Mutating a minibinder against ureidoglycolate hydrolase

The target is ureidoglycolate hydrolase from Eubacteriales.

Target sequence: MREIVSKPLDREAFRPYGDFVDLLHIKQMDAMAGADNIFIPDLTTLRLDERMQASVCVARVSQCERIITAVEYHGFTSEGILPLDGDIDIFVGPSSFQVNPASIEAFRVPRGTFVRLNPGVLHGRQFVVDSQSVNVMILLPERTFGNDCVFTRLAESDQIKILL

Starting binder: HRRLRERVIRRRLRLPKDADSYDVYQIMMRISEEAPPGSQLRGRWGINDDPDEDDYLDLRITIIEEVDDDD

The two are predicted to dock like this:
């Protein structure tokens, strides 16, 4: 079983997969000390479906063995991922439309950091780090799990463990 | 020396007009769990404009099989 270590989010390392924003520690808000209402537009963007509304989903992620057993991708739209109440690890693979377990990397996403995955990026479930459970907001077009989700369950020999 | 082939299964499931995204998600997950490991599952959720016709979920299951080479 291949073993990988989650990495800190880094602009260069994450660039092939998408974007991310620490919503809780925005430098522009620090520079506006004394204001009672600060609004910052367009921190990141998602490619969404023209015909389907954006949908807010939630995943409640509990402690489990840190083994990647399945992967998925959305071919046409972005995915937003926001851990609400704890840190998580995510895994990603290149936008190739073919599953290549050897290309999968893991990243640590702190609580309150919004991640945008580009269309086609391999990903799947999230994993908790220190918490018993974490609520994770997912942003996708409505009906994505029926229309734009390609699932692959990994054979045991292709499964990957994410080390802490 | 092993050989691999793809086998593609196509199915259309009828969806009642009141089916919601949670119903579809549960269908997709159940079918994914029933398929052999390594199988790829994709769906297409179609809305039928005719109110007298059910909606549908088209499924494409791609299975990678090893072909025995006993000789």
């Amino acid at each position: 079983m291949r073993e990988i270590v989650s990495k800190p989010l880094d602009r260069e390392a994450f660039r092939p997969y998408g974007d991310f924003v620490d919503l809780l520690h925005i430098k522009q808000m620090d520079a506006m000390a004394g204001a009672d209402n600060i609004f910052i537009p367009d921190l990141t963007t998602l490619r969404l479906d023209e015909r389907m509304q954006a949908s807010v989903c939630v995943a409640r992620v509990s402690q489990c063995e840190r083994i990647i057993t399945a992967v998925e991708y959305h071919g046409f739209t972005s995915e937003g991922i926001l851990p609400l109440d704890g840190d998580i690890d995510i895994f990603v693979g290149p936008s190739s439309f073919q599953v290549n377990p050897a290309s999968i990397e893991a990243f640590r996403v702190p609580r309150g950091t919004f991640v945008r995955l580009n269309p086609g990026v391999l990903h799947g479930r999230q994993f908790v780090v220190d918490s018993q459970s974490v609520n994770v907001m997912i942003l996708l077009p409505e009906r994505t799990f029926g229309n734009d989700c390609v699932f692959t369950r990994l054979a045991e020999s292709d499964q990957i463990k994410i080390l802490l | 020396h092993r050989r691999l082939r793809e086998r593609v299964i196509r199915r259309r499931l009828r969806l009642p007009k009141d089916a919601d995204s949670y119903d579809v998600y549960q269908i997709m997950m159940r079918i994914s769990e029933e398929a052999p490991p390594g199988s790829q599952l994709r769906g297409r959720w179609g809305i039928n404009d005719d109110p007298d016709e059910d909606d549908y979920l088209d499924l494409r299951i791609t299975i990678i099989e090893e072909v025995d080479d006993d000789d």

All structures and binding changes here come from computational predictions of each variant's interface, not from measurements.

What does p.Ser21Asp do in the binder's first helix?

Result: The mutation is predicted to boost binding. Serine only grazes target Arg143, whereas aspartate rests against it and hydrogen-bonds to its backbone. A carboxylate is a good hydrogen-bond acceptor, which probably suits this site. The variant becomes the parent sequence, on which further mutations are made.

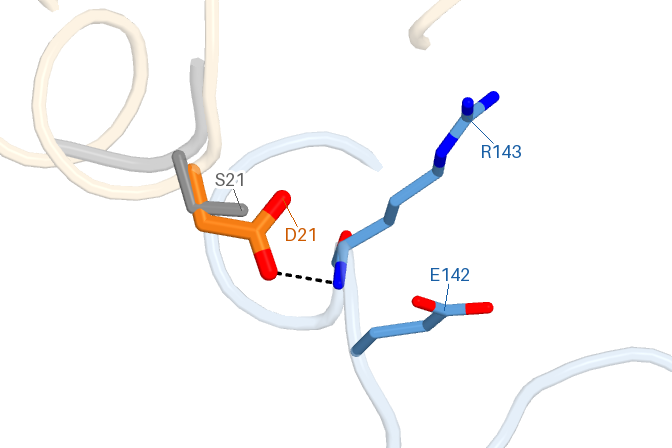
The p.Ser21Asp site beside target Glu142 and Arg143, with the old side chain gray, the new one orange and target residues blue. These views use one predicted model apiece and draw its polar contacts as dashes; the discussion ignores those that don't recur across predictions.

How does p.Leu41Phe/p.Leu57Asn, in the second and third strands, fare?

Result: This pair is predicted to diminish binding and is set aside. Binder residue 41 keeps its backbone hydrogen bond and packing with target Phe151, while residue 57 loses a light touch on target Gly146. Either the bulkier ring or the loss of a nonpolar leucine could be responsible.

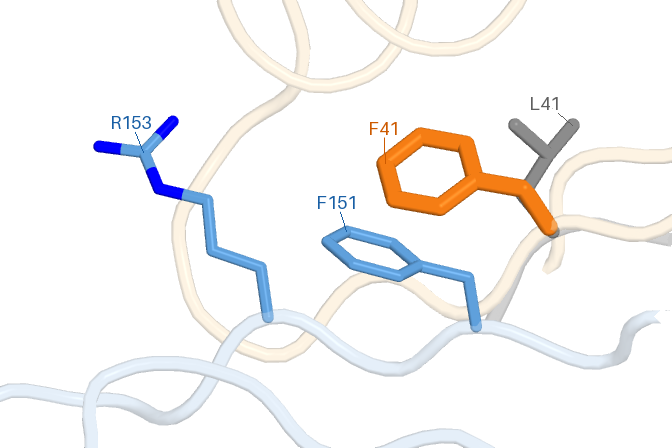
The p.Leu41Phe site with target Phe151 and Arg153.

What happens with p.Asp54Pro in a binder loop?

Result: Predicted binding is about the same, and the parent sequence stays. Neither residue makes lasting contact with the target, which may be why the loop tolerates losing a charge and gaining a rigid ring.

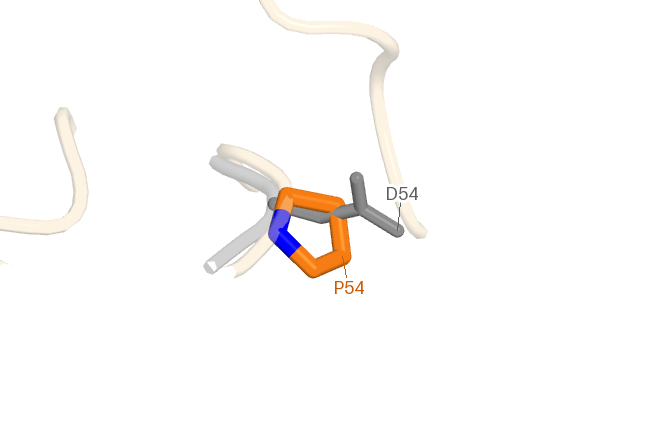
The p.Asp54Pro site, with no target residue near enough to draw.

What comes of p.Leu41Pro/p.Arg44Tyr in the second strand?

Result: Binding is predicted to diminish, so neither mutation is kept. Binder Tyr44 preserves the backbone bond to target Gly146, but Pro41 loses the one to target Phe151, and binder Asp21 no longer leans on target Arg143. Proline lacks an amide hydrogen and plausibly disrupts strand pairing, though its effect is not isolated.

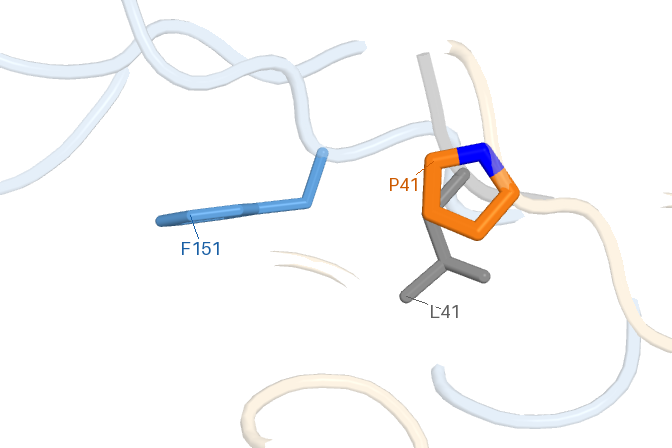
The p.Leu41Pro site with target Phe151.

How do the loop mutations p.Ala19Leu/p.Asn48Ser affect the design?

Result: Together they are predicted to boost binding, and both enter the parent sequence. Neither position steadily touches the target before or after, so local contacts do not explain the gain. Elsewhere, binder Glu6 and Ile64 now meet target Phe97, suggesting an indirect shift in fit.

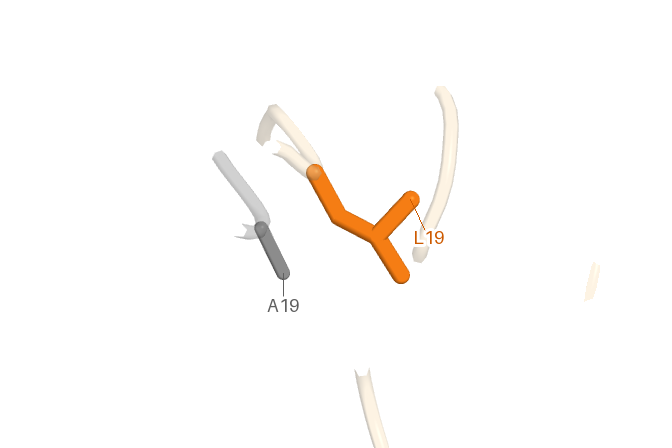
The p.Ala19Leu site, with no target residue in drawing range.

What if p.Glu6Asp/p.Ile64Val shortens side chains in the first and third strands?

Result: Predicted binding holds about level, and the parent sequence is retained. Both shorter residues lose contact with target Phe97, while binder Tyr25 gains a hydrogen bond to target Glu72. The changes may offset each other, or these particular contacts may contribute little.

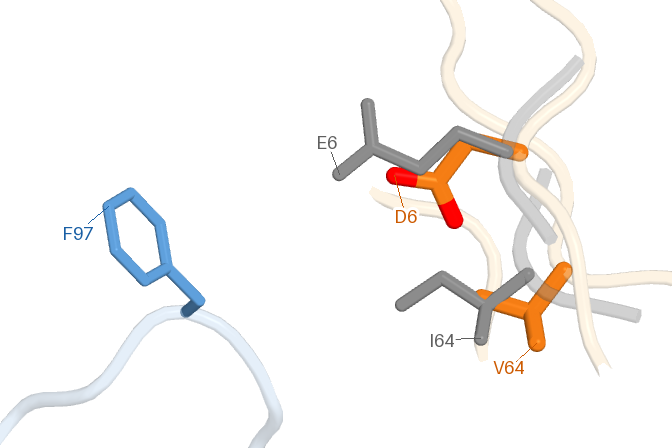
The p.Glu6Asp/p.Ile64Val sites with target Phe97.

What is the effect of p.Leu41Lys/p.Arg44Asn?

Result: The variant is predicted to diminish binding sharply and is dropped. The backbone bonds to target Phe151 and Gly146 persist, and the lysine lies against Phe151, but binder Ile64 leaves target Phe97. A charge in nonpolar surroundings may be costly, although the asparagine could also be responsible.

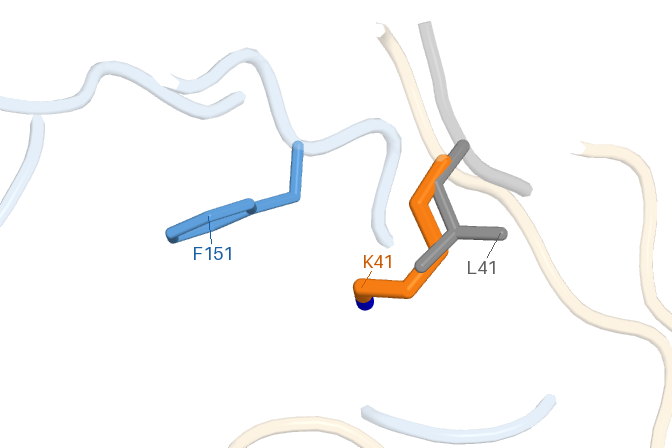
The p.Leu41Lys site with target Phe151.

How does p.Tyr25Leu/p.Leu41Met, spanning helix and strand, compare?

Result: Predicted binding is greatly diminished, so the parent sequence stands. Binder Leu25 still meets target Phe145, and Met41 lies against target Phe151 with its backbone bond intact. However, binder Glu6, Trp45 and Ile47 lose contacts with target Phe97, Asn147 and Arg143, respectively. Side-chain shape seems to matter here as well as hydrophobicity.

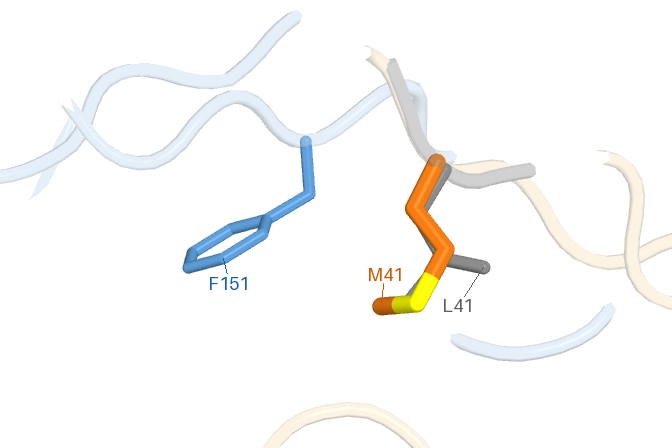
The p.Leu41Met site with target Phe151.

What does p.Leu57Arg do in the third strand?

Result: It is predicted to diminish binding greatly and is not kept. The faint contact with target Gly146 disappears, binder Glu6 and Ile64 leave target Phe97, and binder Trp45 leaves target Arg143 while gaining a backbone bond to Gly146. Such scattered changes suggest that Leu57 supports the binder's own fold, consistent with the earlier variant carrying asparagine there.

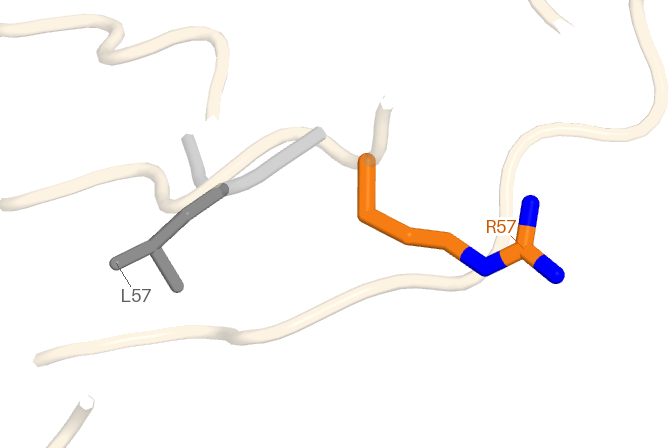
The p.Leu57Arg site, with the old binder overlaid on the new pose and no target residue near enough to draw.

What follows from p.Asp21Thr/p.Val24His in the first helix?

Result: Binding is predicted to diminish steeply, and the pair is discarded. Binder Thr21 loses the hydrogen bond to the target Arg143 backbone, and residue 24 now brushes target Phe145 instead of Gly146. New contacts between binder Gln40 and target Phe97 do not compensate. Losing the carboxylate is one likely cause, and the larger histidine may add to it.

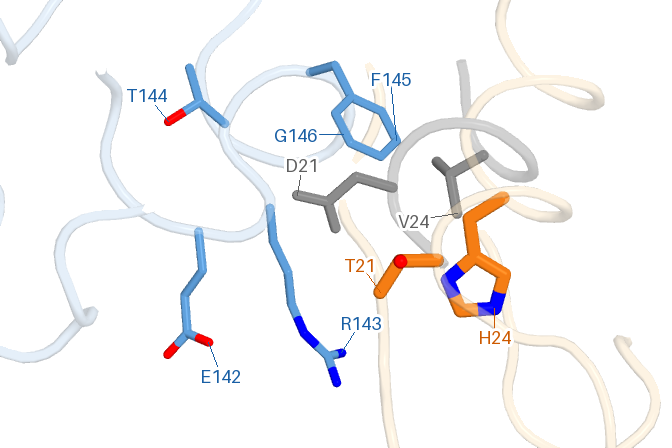
The p.Asp21Thr/p.Val24His sites with target Glu142 through Gly146.

How does the second strand respond to p.Gly43Thr/p.Trp45Glu?

Result: This combination is predicted to boost binding and joins the parent sequence. Where glycine hardly reaches the target, binder Thr43 hydrogen-bonds to the backbone of target Phe145 and Gly146. Binder Glu45 keeps tryptophan's contacts with target Arg143, Gly146 and Asn147, adding a salt bridge to the arginine and further hydrogen bonding to the other two.

Nearby, binder Asp21 shifts its bonding from the backbone of target Arg143 to that of Thr144 and Phe145, and the binder Leu19 backbone bonds to Arg143. Oxygen-bearing side chains appear to suit the exposed backbone of this short target helix.

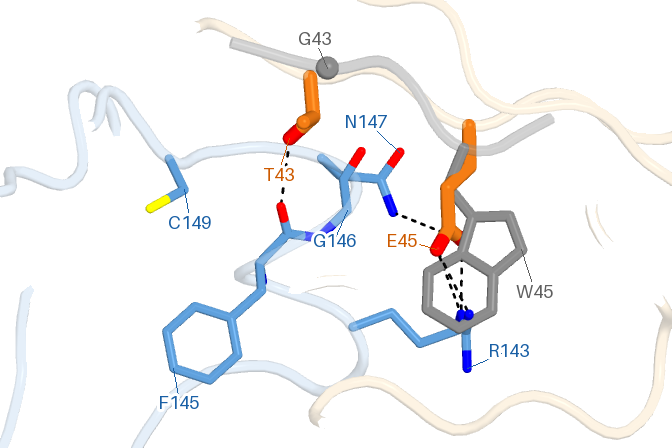
The p.Gly43Thr/p.Trp45Glu sites with target Arg143, Phe145, Gly146, Asn147 and Cys149.

What about p.Asp21Glu/p.Pro37Leu, in the helix and the loop after it?

Result: The pair is predicted to diminish binding and is left behind. Binder Leu37 keeps proline's contacts with target Arg153 and Ala155. Binder Asp21 bonds to the backbone of target Thr144, Phe145 and Gly146, but Glu21 bonds to that of Arg143 instead. With charge unchanged, the extra length may be the problem.

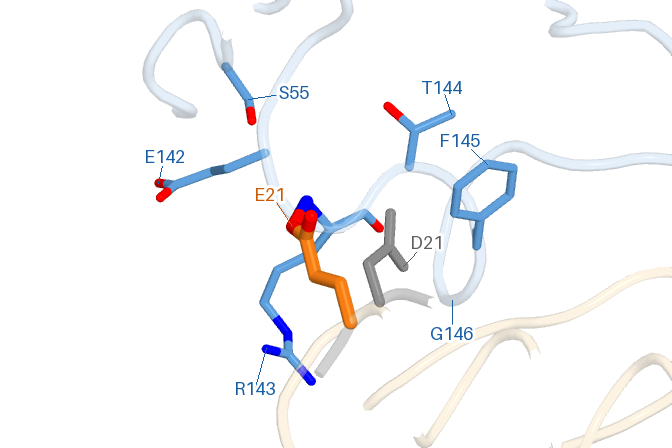
The p.Asp21Glu site with target Ser55 and Glu142 through Gly146.

Where does p.Ser39Trp/p.Arg44Asn lead?

Result: Predicted binding diminishes markedly, and neither mutation is adopted. Binder loop residue 39 still only skims target Phe151 through Arg153. Binder Asn44 removes a positive charge near target Arg51 and adds a bond to the target Asn147 backbone, both seemingly helpful. Yet binder Asp21 trades its bonds to target Thr144 and Phe145 for a hydrogen bond and salt bridge with Arg143, which may be a poorer arrangement.

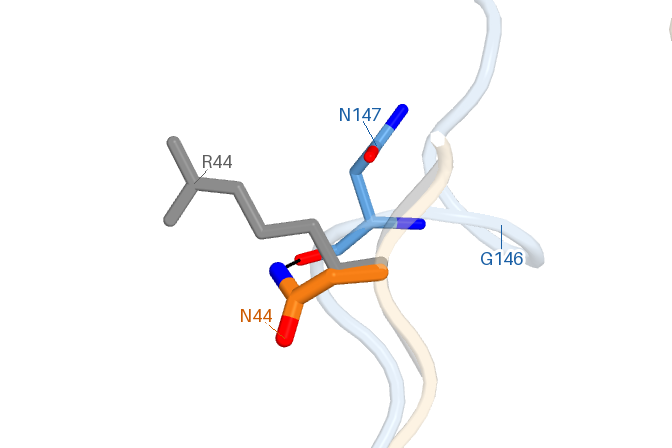
The p.Arg44Asn site with target Gly146 and Asn147.

What if p.Glu45Trp restores the original tryptophan?

Result: The reversal is predicted to diminish binding greatly, so Glu45 stays. Tryptophan retains the backbone bonds but loses the salt bridge to target Arg143 and the side-chain bond to target Asn147. Binder Leu19 and Asp21 also lose their recently acquired bonds. This single mutation shows that glutamate matters to the prediction, at least with Thr43 present.

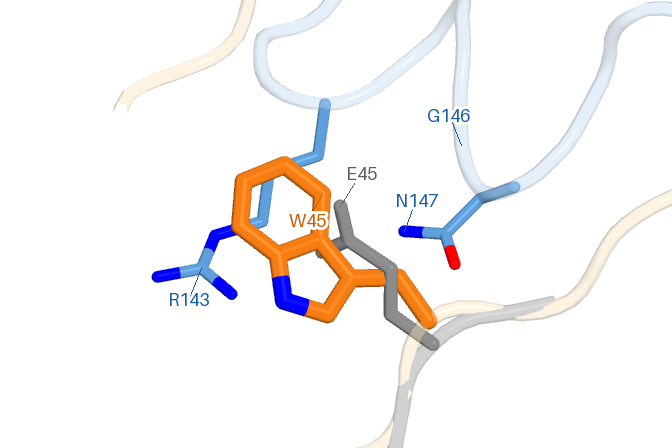
The p.Glu45Trp site with target Arg143, Gly146 and Asn147.

How does p.Asp20Thr/p.Thr43Asn perform?

Result: It is predicted to diminish binding and is not carried forward. Binder loop residue 20 grazes target Arg143 either way. Binder Asn43 keeps the bond to the target Phe145 backbone but loses the one to Gly146, suggesting that threonine's hydroxyl is better placed than an amide.

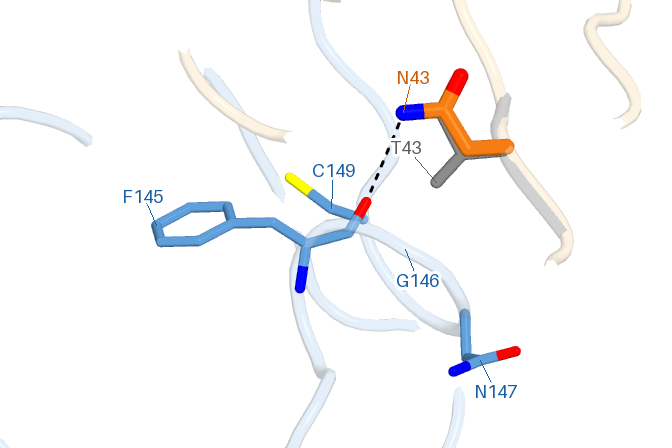
The p.Thr43Asn site with target Phe145, Gly146, Asn147 and Cys149.

What does p.Leu41Ile/p.Arg44Phe bring to the second strand?

Result: Binding is predicted to be essentially unchanged, and the parent sequence remains. Both positions keep their backbone bonds, to target Phe151 and Gly146. Binder Glu66 replaces Ile64 against target Gln98, and binder Glu45 loses its packing with target Arg143. Isoleucine and phenylalanine both suit strands, which may explain the tolerance.

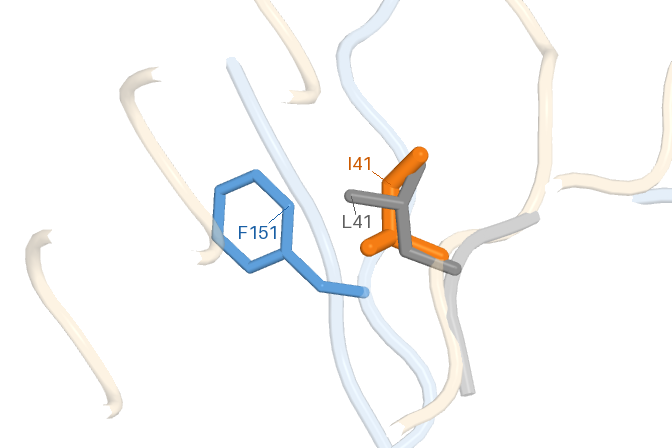
The p.Leu41Ile site with target Phe151.

What happens with p.Asp21Ile/p.Pro37Trp?

Result: These mutations are predicted to diminish binding severely and are dropped. Binder Ile21 touches target Arg143, but its side chain cannot hydrogen-bond to the target helix. Binder Trp37 keeps target Arg153 but loses Ala155. Despite new backbone bonds to that arginine, binder Met28 and Met29 come away from target Phe151, so the cost may be spread across the interface.

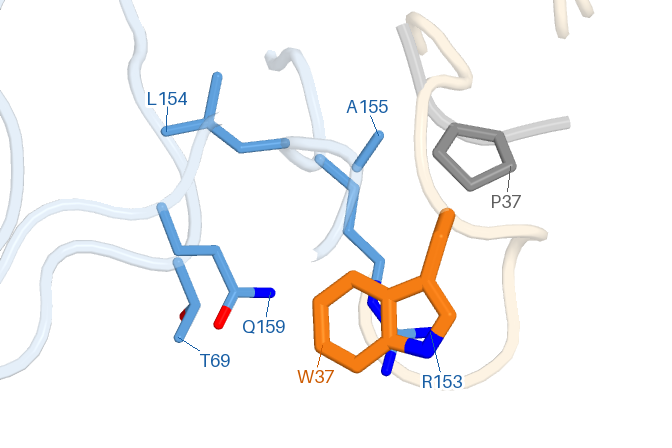
The p.Pro37Trp site with target Thr69, Arg153, Leu154, Ala155 and Gln159.

How does p.Glu6Leu/p.Arg10Val in the first strand turn out?

Result: The pair is predicted to boost binding and is kept. Binder Leu6 contacts target Phe97, as glutamate does, while residue 10 stays off the interface. Binder Leu4, Tyr25 and Glu66 gain contacts with target Phe97, Glu72 and Gln98, respectively, although some packing on target Arg143 and Gln98 is lost. Leucine plausibly suits the aromatic ring better than a carboxylate does, and valine may steady the strand, but their effects are not separated.

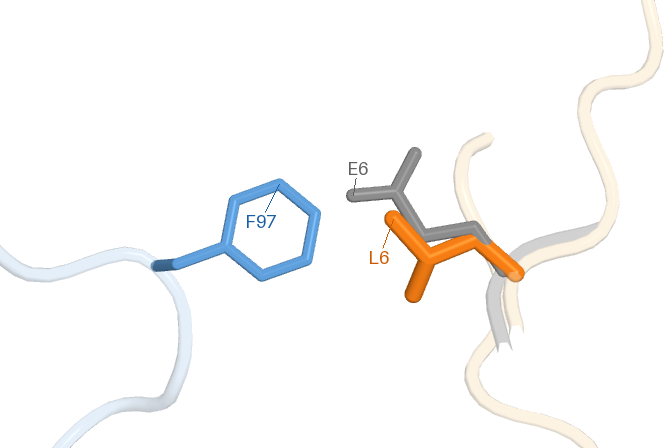
The p.Glu6Leu site with target Phe97.

What is the effect of p.Asp21Met/p.Thr43Gln?

Result: Binding is predicted to diminish sharply, leaving the parent sequence in place. Binder Met21 lies against the target helix without aspartate's hydrogen bonds. Binder Gln43 bonds to the backbone of target Phe145 and Cys149 but no longer to Gly146, and binder Tyr25 loses target Glu72 and Phe151. Longer side chains seem a poor substitute for the compact polar network.

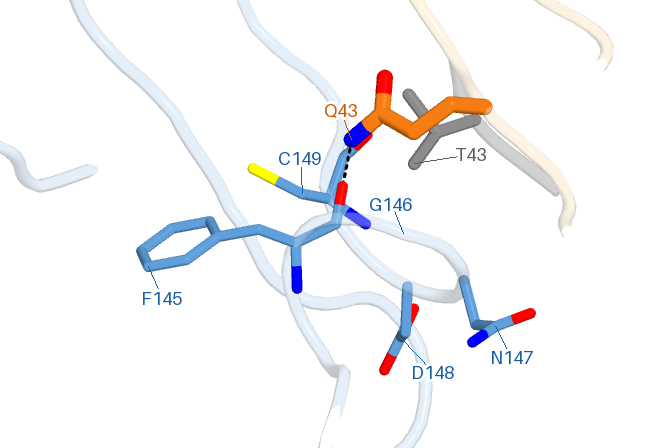
The p.Thr43Gln site with target Phe145 through Cys149.

The best design overall carries p.Glu6Leu/p.Arg10Val/p.Ala19Leu/p.Ser21Asp/p.Gly43Thr/p.Trp45Glu/p.Asn48Ser. It is predicted to bind far better than the starting binder, with a confidently modelled interface.

Final binder: HRRLRLRVIVRRLRLPKDLDDYDVYQIMMRISEEAPPGSQLRTREGISDDPDEDDYLDLRITIIEEVDDDD

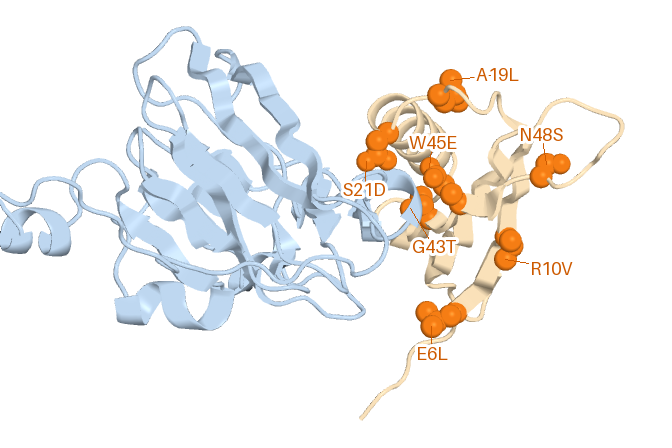
The whole final complex, with the target pale blue, the binder pale orange and side chains that differ from the start as orange spheres.

What does this target want from a binder?

Around target Arg143 through Asn147, the predictions favor precisely placed polar groups: binder Asp21 and Thr43 bonding to the exposed backbone, and Glu45 pairing with the arginine. Single mutations support the two acidic residues, while the evidence for threonine comes only from pairs.

Along target Cys149 through Arg153, they favor backbone pairing with the binder's second strand and the loop before it, with leucine or isoleucine at binder position 41 and Pro37 retained. The target's aromatic rings take largely nonpolar cover: binder Tyr25, Met28 and Met29 over target Phe145 and Phe151, and binder Leu4, Leu6 and Ile64 around target Phe97.

In the binder, the predictions argue against tryptophan at 45 and arginine at 57, where leucine seems to play a structural role. With less certainty, because the mutations come in pairs, they also disfavor replacing Asp21 or Tyr25, amide side chains at 43 or 44, and proline, lysine, methionine or phenylalanine at 41.